# Reading mutations in an antibody against dihydroneopterin aldolase

The target is dihydroneopterin aldolase from Methanopyrus kandleri: MKYFKRLSDRERAIFEAGITLGAIYHQFCGTPVSPGTAEEVAKCIERAALLQPCVIDARVEVDVSSEDTDNYGGYTEVSGRNLRVTIVTRCGEWEAVGKLEFIEELNYPLMWVEEIRRVEQ

The starting binder is an antibody Fv: VH: EVQLVQSGAEVKKPGESLKISCKGSGYTFTDYHMGWVRQMPGKGLEWMGYIYPHLGWNRYSEKFKVQVTISADKSISTAYLQWSSLKASDTAMYYCARDYRYYEYRKGFDVWGQGTLVTVSS VL: DIVMTQTPLSLSVTPGQPASISCRSSQSVVILYGQIFLHWYLQKPGQSPQLLIYEGSNRFSGVPDRFSGSGSGTDFTLKISRVEAEDVGVYYCMQTLMMQYTFGQGTKVEIK

Binder residues carry the label HC (heavy chain) or LC (light chain), and unlabeled residues belong to the target. Numbering runs sequentially along each chain and follows no antibody scheme.

The site combines charged strands with neighboring loops and a helix. CDR-H1 meets R90, R117 and the target's C-terminal tail, while CDR-H2 lies across the strands bearing D57, V88, E95 and E115. CDR-H3 reaches the loops around P53 and G92, and the light chain covers a hydrophobic patch at L50 and L51.

Each variant is compared with the baseline, the best design so far. All structures and all effects on binding described here are computed estimates, not measurements.

## HC H54Y

The modeled complex suggests that HC H54Y loosens binding relative to the starting baseline. This CDR-H2 histidine packs against E115 and R117 and hydrogen bonds to each. Tyrosine keeps the packing but loses the bond to R117, and HC T28 loses its hydrogen bonds to E120. The larger ring may fit less well in this setting.

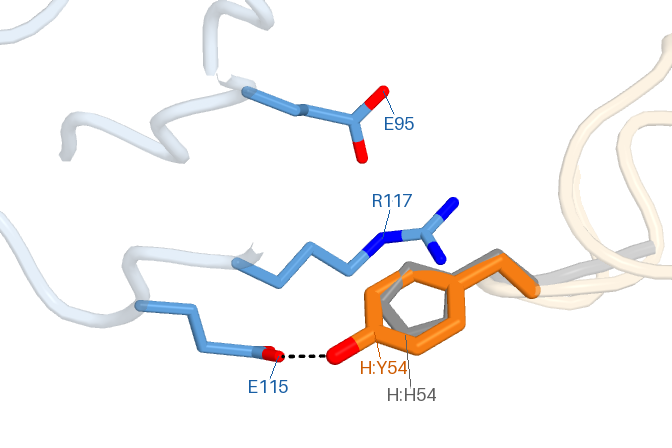
HC H54Y is shown with the old side chain in gray, the new one in orange, and target E95, E115 and R117 in blue. The close-ups each come from a single predicted structure, whose polar contacts are dashed; only those that persist from model to model count as bonds in the text.

## HC H54N

The HC H54N variant is predicted to bind more weakly than the baseline. Asparagine hydrogen bonds to E95 and E115, but gives up the bond to R117 and the packing against E115. A small amide seems an incomplete substitute for a polar ring, and histidine stays.

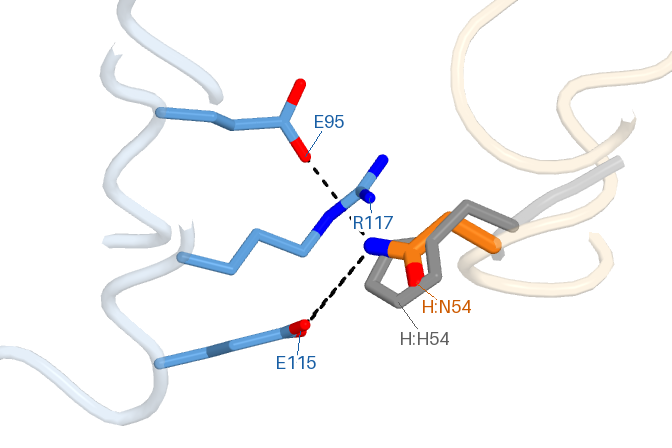
HC H54N is shown with target E95, E115 and R117.

## HC D31I

With HC D31I, the binder is predicted to be about as tight as the baseline. In CDR-H1, aspartate forms a salt bridge with R117 but also sits near the like-charged E120. Isoleucine removes attraction and repulsion together, keeps the backbone bond to R90, and packs against V119 and Q121. These changes may offset one another, and the mutation is not kept.

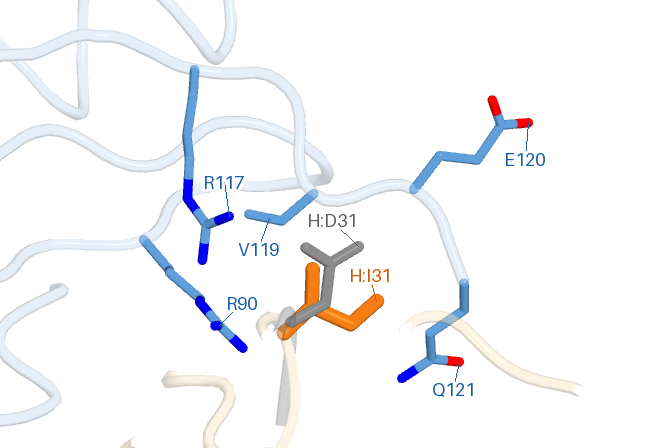
HC D31I is shown with target R90, R117, V119, E120 and Q121.

## HC D31T

HC D31T: no predicted change in binding. Threonine also gives up the R117 salt bridge, while preserving the contacts with R90, V119 and the E120 backbone. The charge appears dispensable, but without a gain the baseline stands.

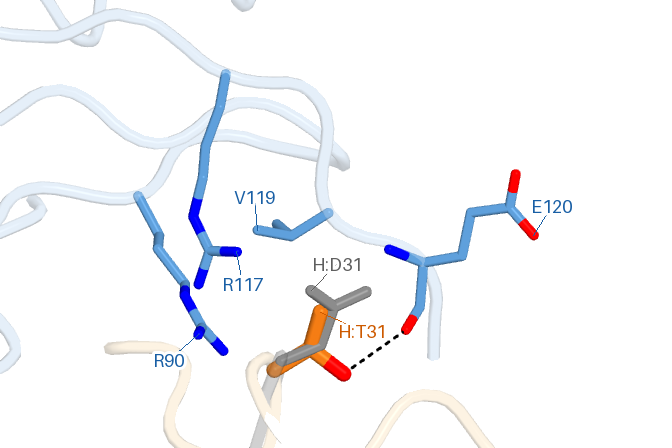
HC D31T is shown with target R90, R117, V119 and E120.

## HC R106I

The binder bearing HC R106I is expected to stick to the target about as well as the baseline. This CDR-H3 arginine hydrogen bonds to the V55 backbone, whereas isoleucine makes no lasting contact. New light-chain packing against L51 and P53 may compensate. The baseline is unchanged.

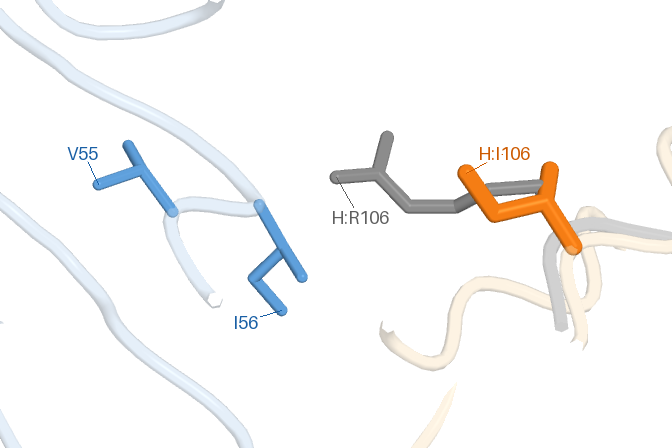
HC R106I is shown with target V55 and I56.

## HC Y102S

In terms of predicted binding, HC Y102S makes the antibody superior to the baseline. The CDR-H3 tyrosine rests against G92 and Q121. Serine instead contacts R90, and the neighboring HC Y103 gains a backbone-to-backbone hydrogen bond with that residue. Removing the bulky ring plausibly lets the loop settle against the target strand, outweighing the loss of the hydrogen bonds between HC T28 and E120. This variant becomes the baseline.

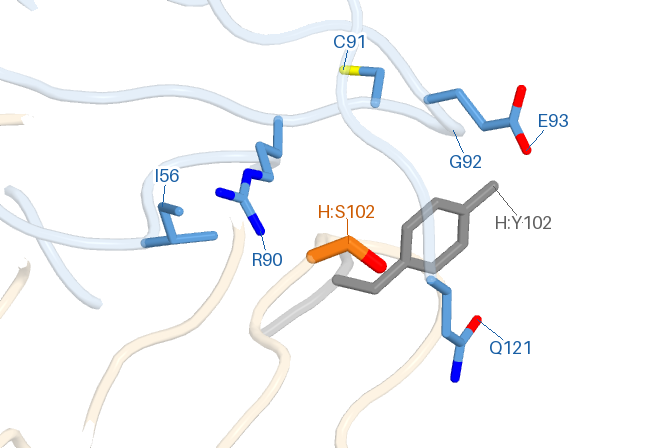
HC Y102S is shown with target I56, R90, C91, G92 and Q121.

## HC Y100N

Modeling suggests that HC Y100N leaves binding essentially unchanged from the new baseline. Tyrosine in this CDR-H3 position bonds to the G92 backbone and lies against E120 and Q121. Asparagine holds none of these contacts, but HC T28 regains its bonds to E120, which may balance the loss. Tyrosine stays.

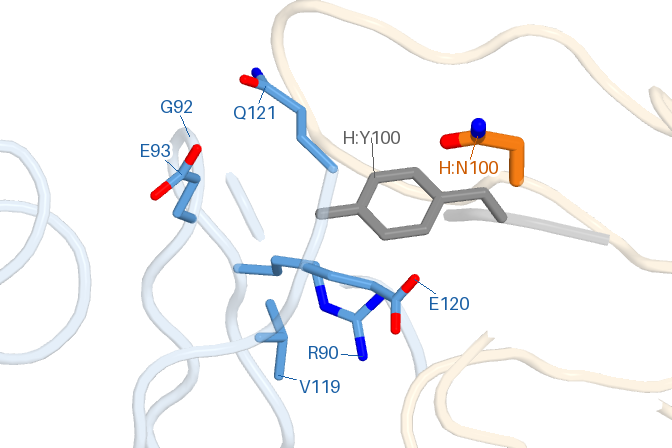
HC Y100N is shown with target R90, G92, E120 and Q121.

## HC D31Q

The HC D31Q variant is predicted to bind more weakly than the baseline, though with some doubt, and is set aside. Glutamine loses the R117 salt bridge, but so do isoleucine and threonine, at no apparent cost. A likelier cause lies in CDR-H3, where HC S102 and HC Y103 lose their recently acquired contacts with R90.

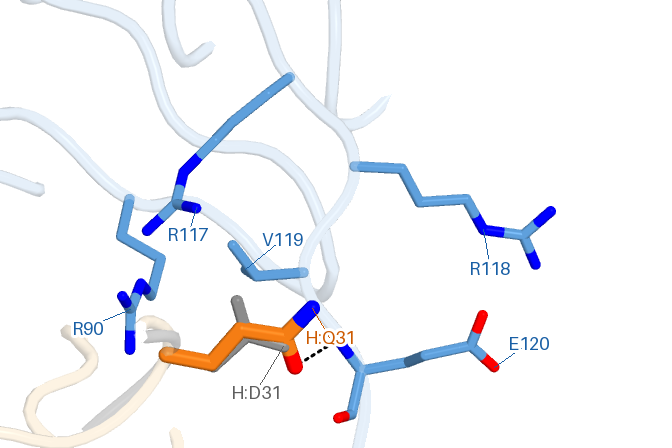
HC D31Q is shown with target R90, R117, V119 and E120.

## HC E104W

HC E104W yields a binder computed to be slightly looser than the baseline. Although close to the acidic D9, this CDR-H3 glutamate packs against C91 and bonds to the G92 backbone. Tryptophan only grazes R12, C91 and G92, and HC S102 loses its packing against R90. The added bulk apparently finds no snug seat, so glutamate remains.

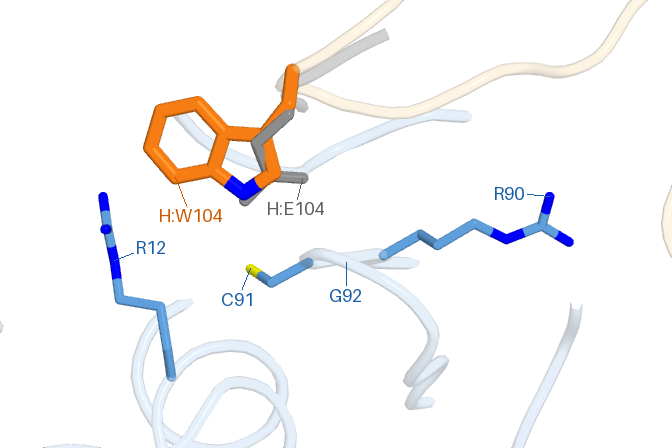
HC E104W is shown with target R12, R90, C91 and G92.

## HC D31E

HC D31E: no change in modeled binding. Glutamate preserves the negative charge and the contacts with R90, V119 and the E120 backbone, yet the R117 salt bridge disappears. Keeping a charge does not guarantee keeping its partner when the side chain lengthens. The baseline retains aspartate.

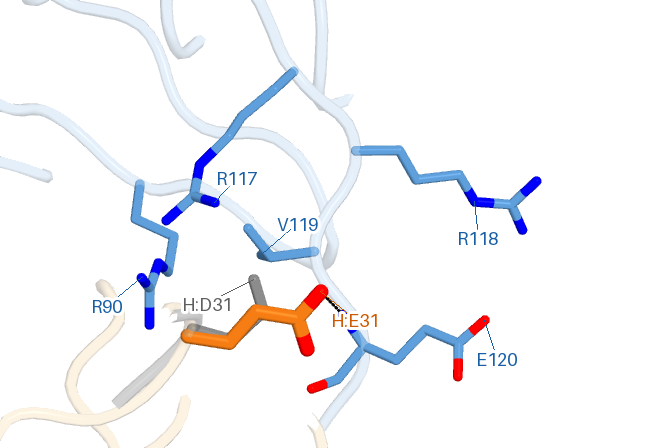
HC D31E is shown with target R90, R117, V119 and E120.

## HC R106I on the HC Y102S background

The binder bearing HC R106I is now predicted to hold the target slightly better than the baseline, and it is carried forward. The bond to the V55 backbone again disappears, as does a salt bridge from HC K65 to E39, and nothing new forms. The contacts do not explain this small gain.

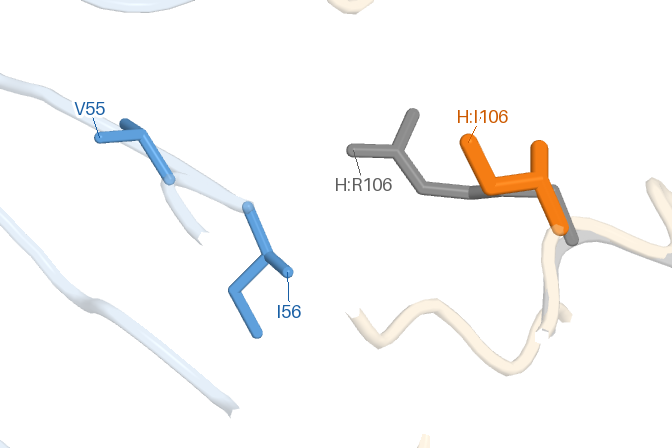
HC R106I is shown with target V55 and I56.

## HC H54Y on the HC Y102S/R106I background

Here HC H54Y is expected to leave the binder on par with the baseline, and it is not kept. Tyrosine again loses the hydrogen bond to R117, so that loss need not be costly. This time HC T28 has no bonds to E120 to lose, and HC K65 regains its salt bridge with E39. Such differences may explain why the same mutation fares differently in different backgrounds.

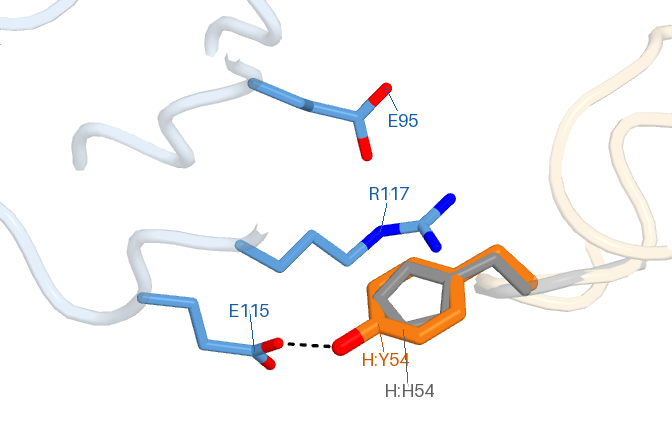
HC H54Y is shown with target E95, E115 and R117.

## HC N58T/I106R with LC M99G

The modeled complex suggests that HC N58T/I106R with LC M99G slightly tightens binding relative to the baseline. In CDR-H2, threonine keeps the backbone bond that asparagine makes to target R59. The restored arginine again reaches the V55 backbone, while glycine in CDR-L3 gives up most of methionine's contact with L50.

Elsewhere, HC R101 gains a salt bridge with D57 and a bond to the I56 backbone. These polar contacts may outweigh the lost packing, but no single mutation can take the credit. The combination becomes the baseline.

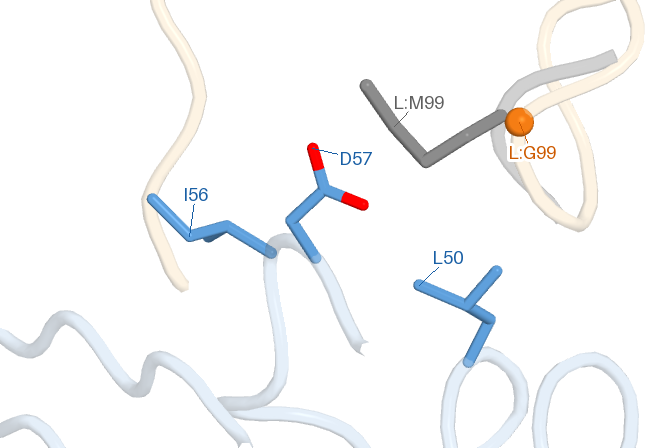
LC M99G is shown with target L50, I56 and D57.

## HC H54K

The HC H54K variant is expected to show weaker binding than the baseline. Lysine forms a salt bridge with E115, but puts a positive charge beside R117, where histidine offers a hydrogen bond. HC Y52 also loses its packing against E95. With opposite target charges so close together, attracting one probably means repelling the other. Histidine is retained.

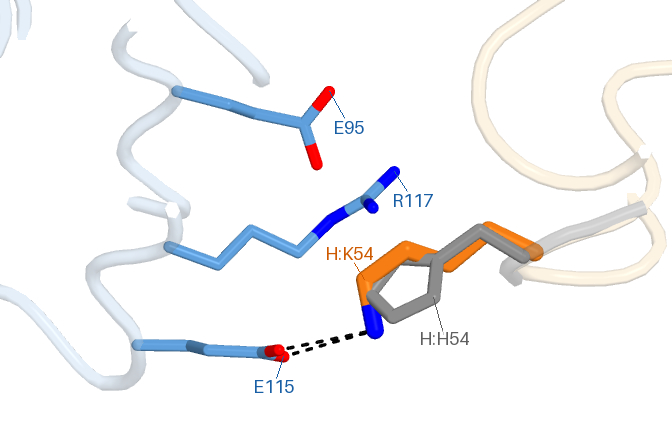
HC H54K is shown with target E95, E115 and R117.

## HC Y52W

With HC Y52W, the binder is computed to be about as tight as the baseline. The CDR-H2 tyrosine hydrogen bonds to R90, E95 and R117. Tryptophan loses that network but spreads its larger ring over I56, V88 and E95. Packing seems to replace polar bonding at little net cost, and tyrosine stays.

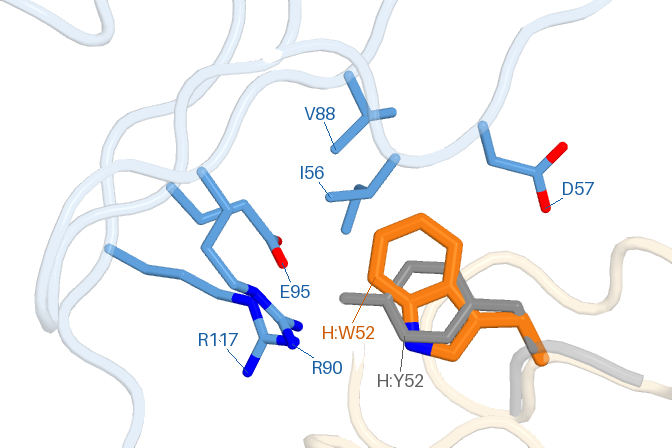
HC Y52W is shown with target I56, V88, R90, E95 and R117.

## HC D31S

HC D31S: no expected change in binding. Serine keeps the bonds to R90 and the E120 backbone while losing the R117 salt bridge and the V119 packing. The bond to R90 comes from the binder's main chain, which may be why such different side chains can serve here. The baseline stands.

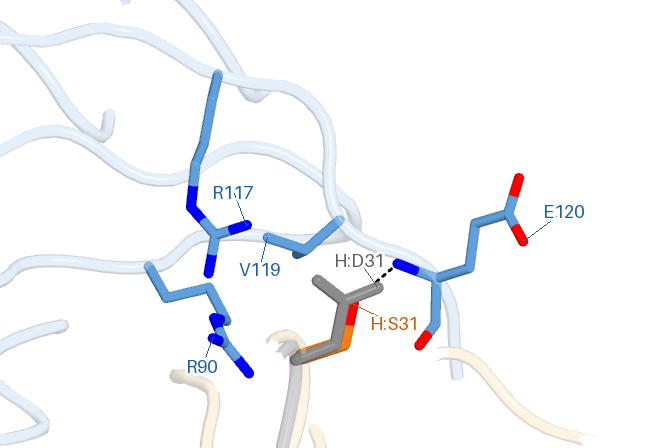
HC D31S is shown with target R90, R117, V119 and E120.

## HC W57Q

The binder bearing HC W57Q is predicted to stick far worse than the baseline and is dropped. This CDR-H2 tryptophan lies across target D57, A58, R59, T86 and V88. With glutamine, the binder cannot be placed reliably, so its contacts cannot be interpreted. The broad ring probably provides an anchor on the strands that a flexible amide cannot.

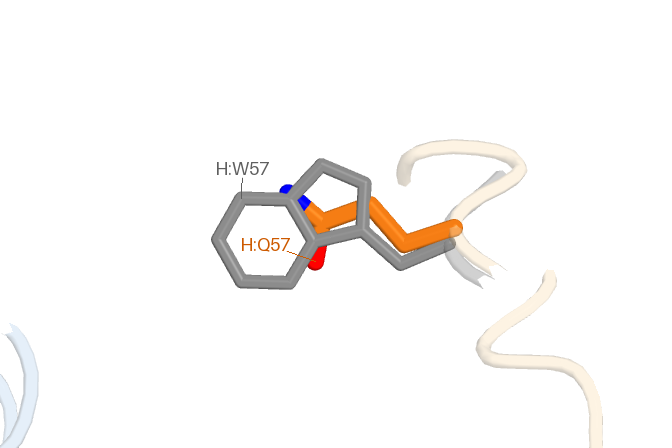
HC W57Q is shown with the old binder overlaid on the new pose and no target residue near enough to draw.

## HC D31F/E104V/R106D

In terms of predicted binding, HC D31F/E104V/R106D leaves the antibody level with the baseline. Phenylalanine trades the salt bridge for packing against R117, V119 and E120, keeping the backbone bond to R90. Valine loses the G92 bond along with the repulsion from D9, and aspartate loses the V55 bond. New bonds from HC S102 to the R90 and G92 backbones may compensate, though the individual effects cannot be separated. The combination is not adopted.

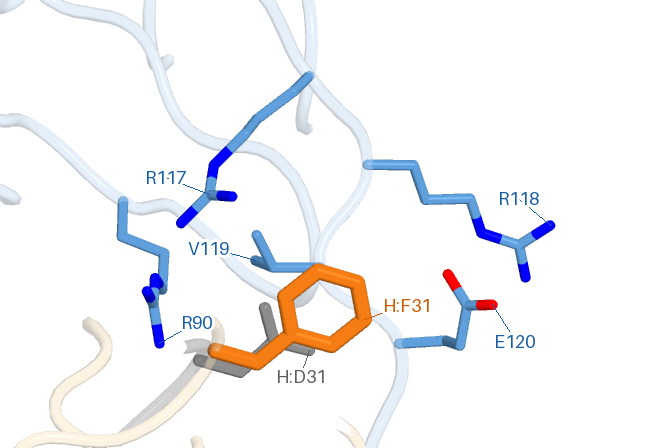
HC D31F is shown with target R90, R117, V119 and E120.

## The resulting design

The best design carries HC N58T/Y102S and LC M99G, and is predicted to bind far better than the start: VH: EVQLVQSGAEVKKPGESLKISCKGSGYTFTDYHMGWVRQMPGKGLEWMGYIYPHLGWTRYSEKFKVQVTISADKSISTAYLQWSSLKASDTAMYYCARDYRSYEYRKGFDVWGQGTLVTVSS VL: DIVMTQTPLSLSVTPGQPASISCRSSQSVVILYGQIFLHWYLQKPGQSPQLLIYEGSNRFSGVPDRFSGSGSGTDFTLKISRVEAEDVGVYYCMQTLMGQYTFGQGTKVEIK

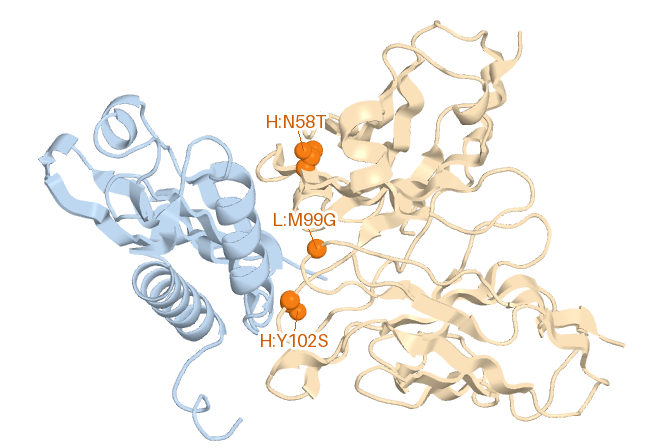
The whole final complex is shown with the target in pale blue, the binder in pale orange, and side chains that differ from the start as orange spheres.

## What this target wants from a binder

The predictions favor a broad aromatic anchor, tryptophan, at HC position 57, and a compact polar ring, histidine, at HC position 54 beside E115 and R117. At HC position 102 they favor serine over tyrosine, apparently because a small residue lets the CDR-H3 backbone pair with R90. Around these positions, HC H33, HC Y50, HC R59 and HC R101 supply polar partners for D57, while hydrophobic light-chain residues cover L50 and L51. HC T58 and LC G99 are supported only as part of a combination.

Other positions allow more freedom. HC position 31 accepts varied side chains, with glutamine the probable exception. HC position 52 takes tyrosine or tryptophan, HC position 100 tolerates asparagine, and arginine and isoleucine differ little at HC position 106.

The predictions argue most strongly against trading the HC W57 ring for glutamine. They also disfavor lysine or asparagine at HC position 54, where tyrosine is neutral at best, and, more mildly, the bulk of tryptophan at HC position 104.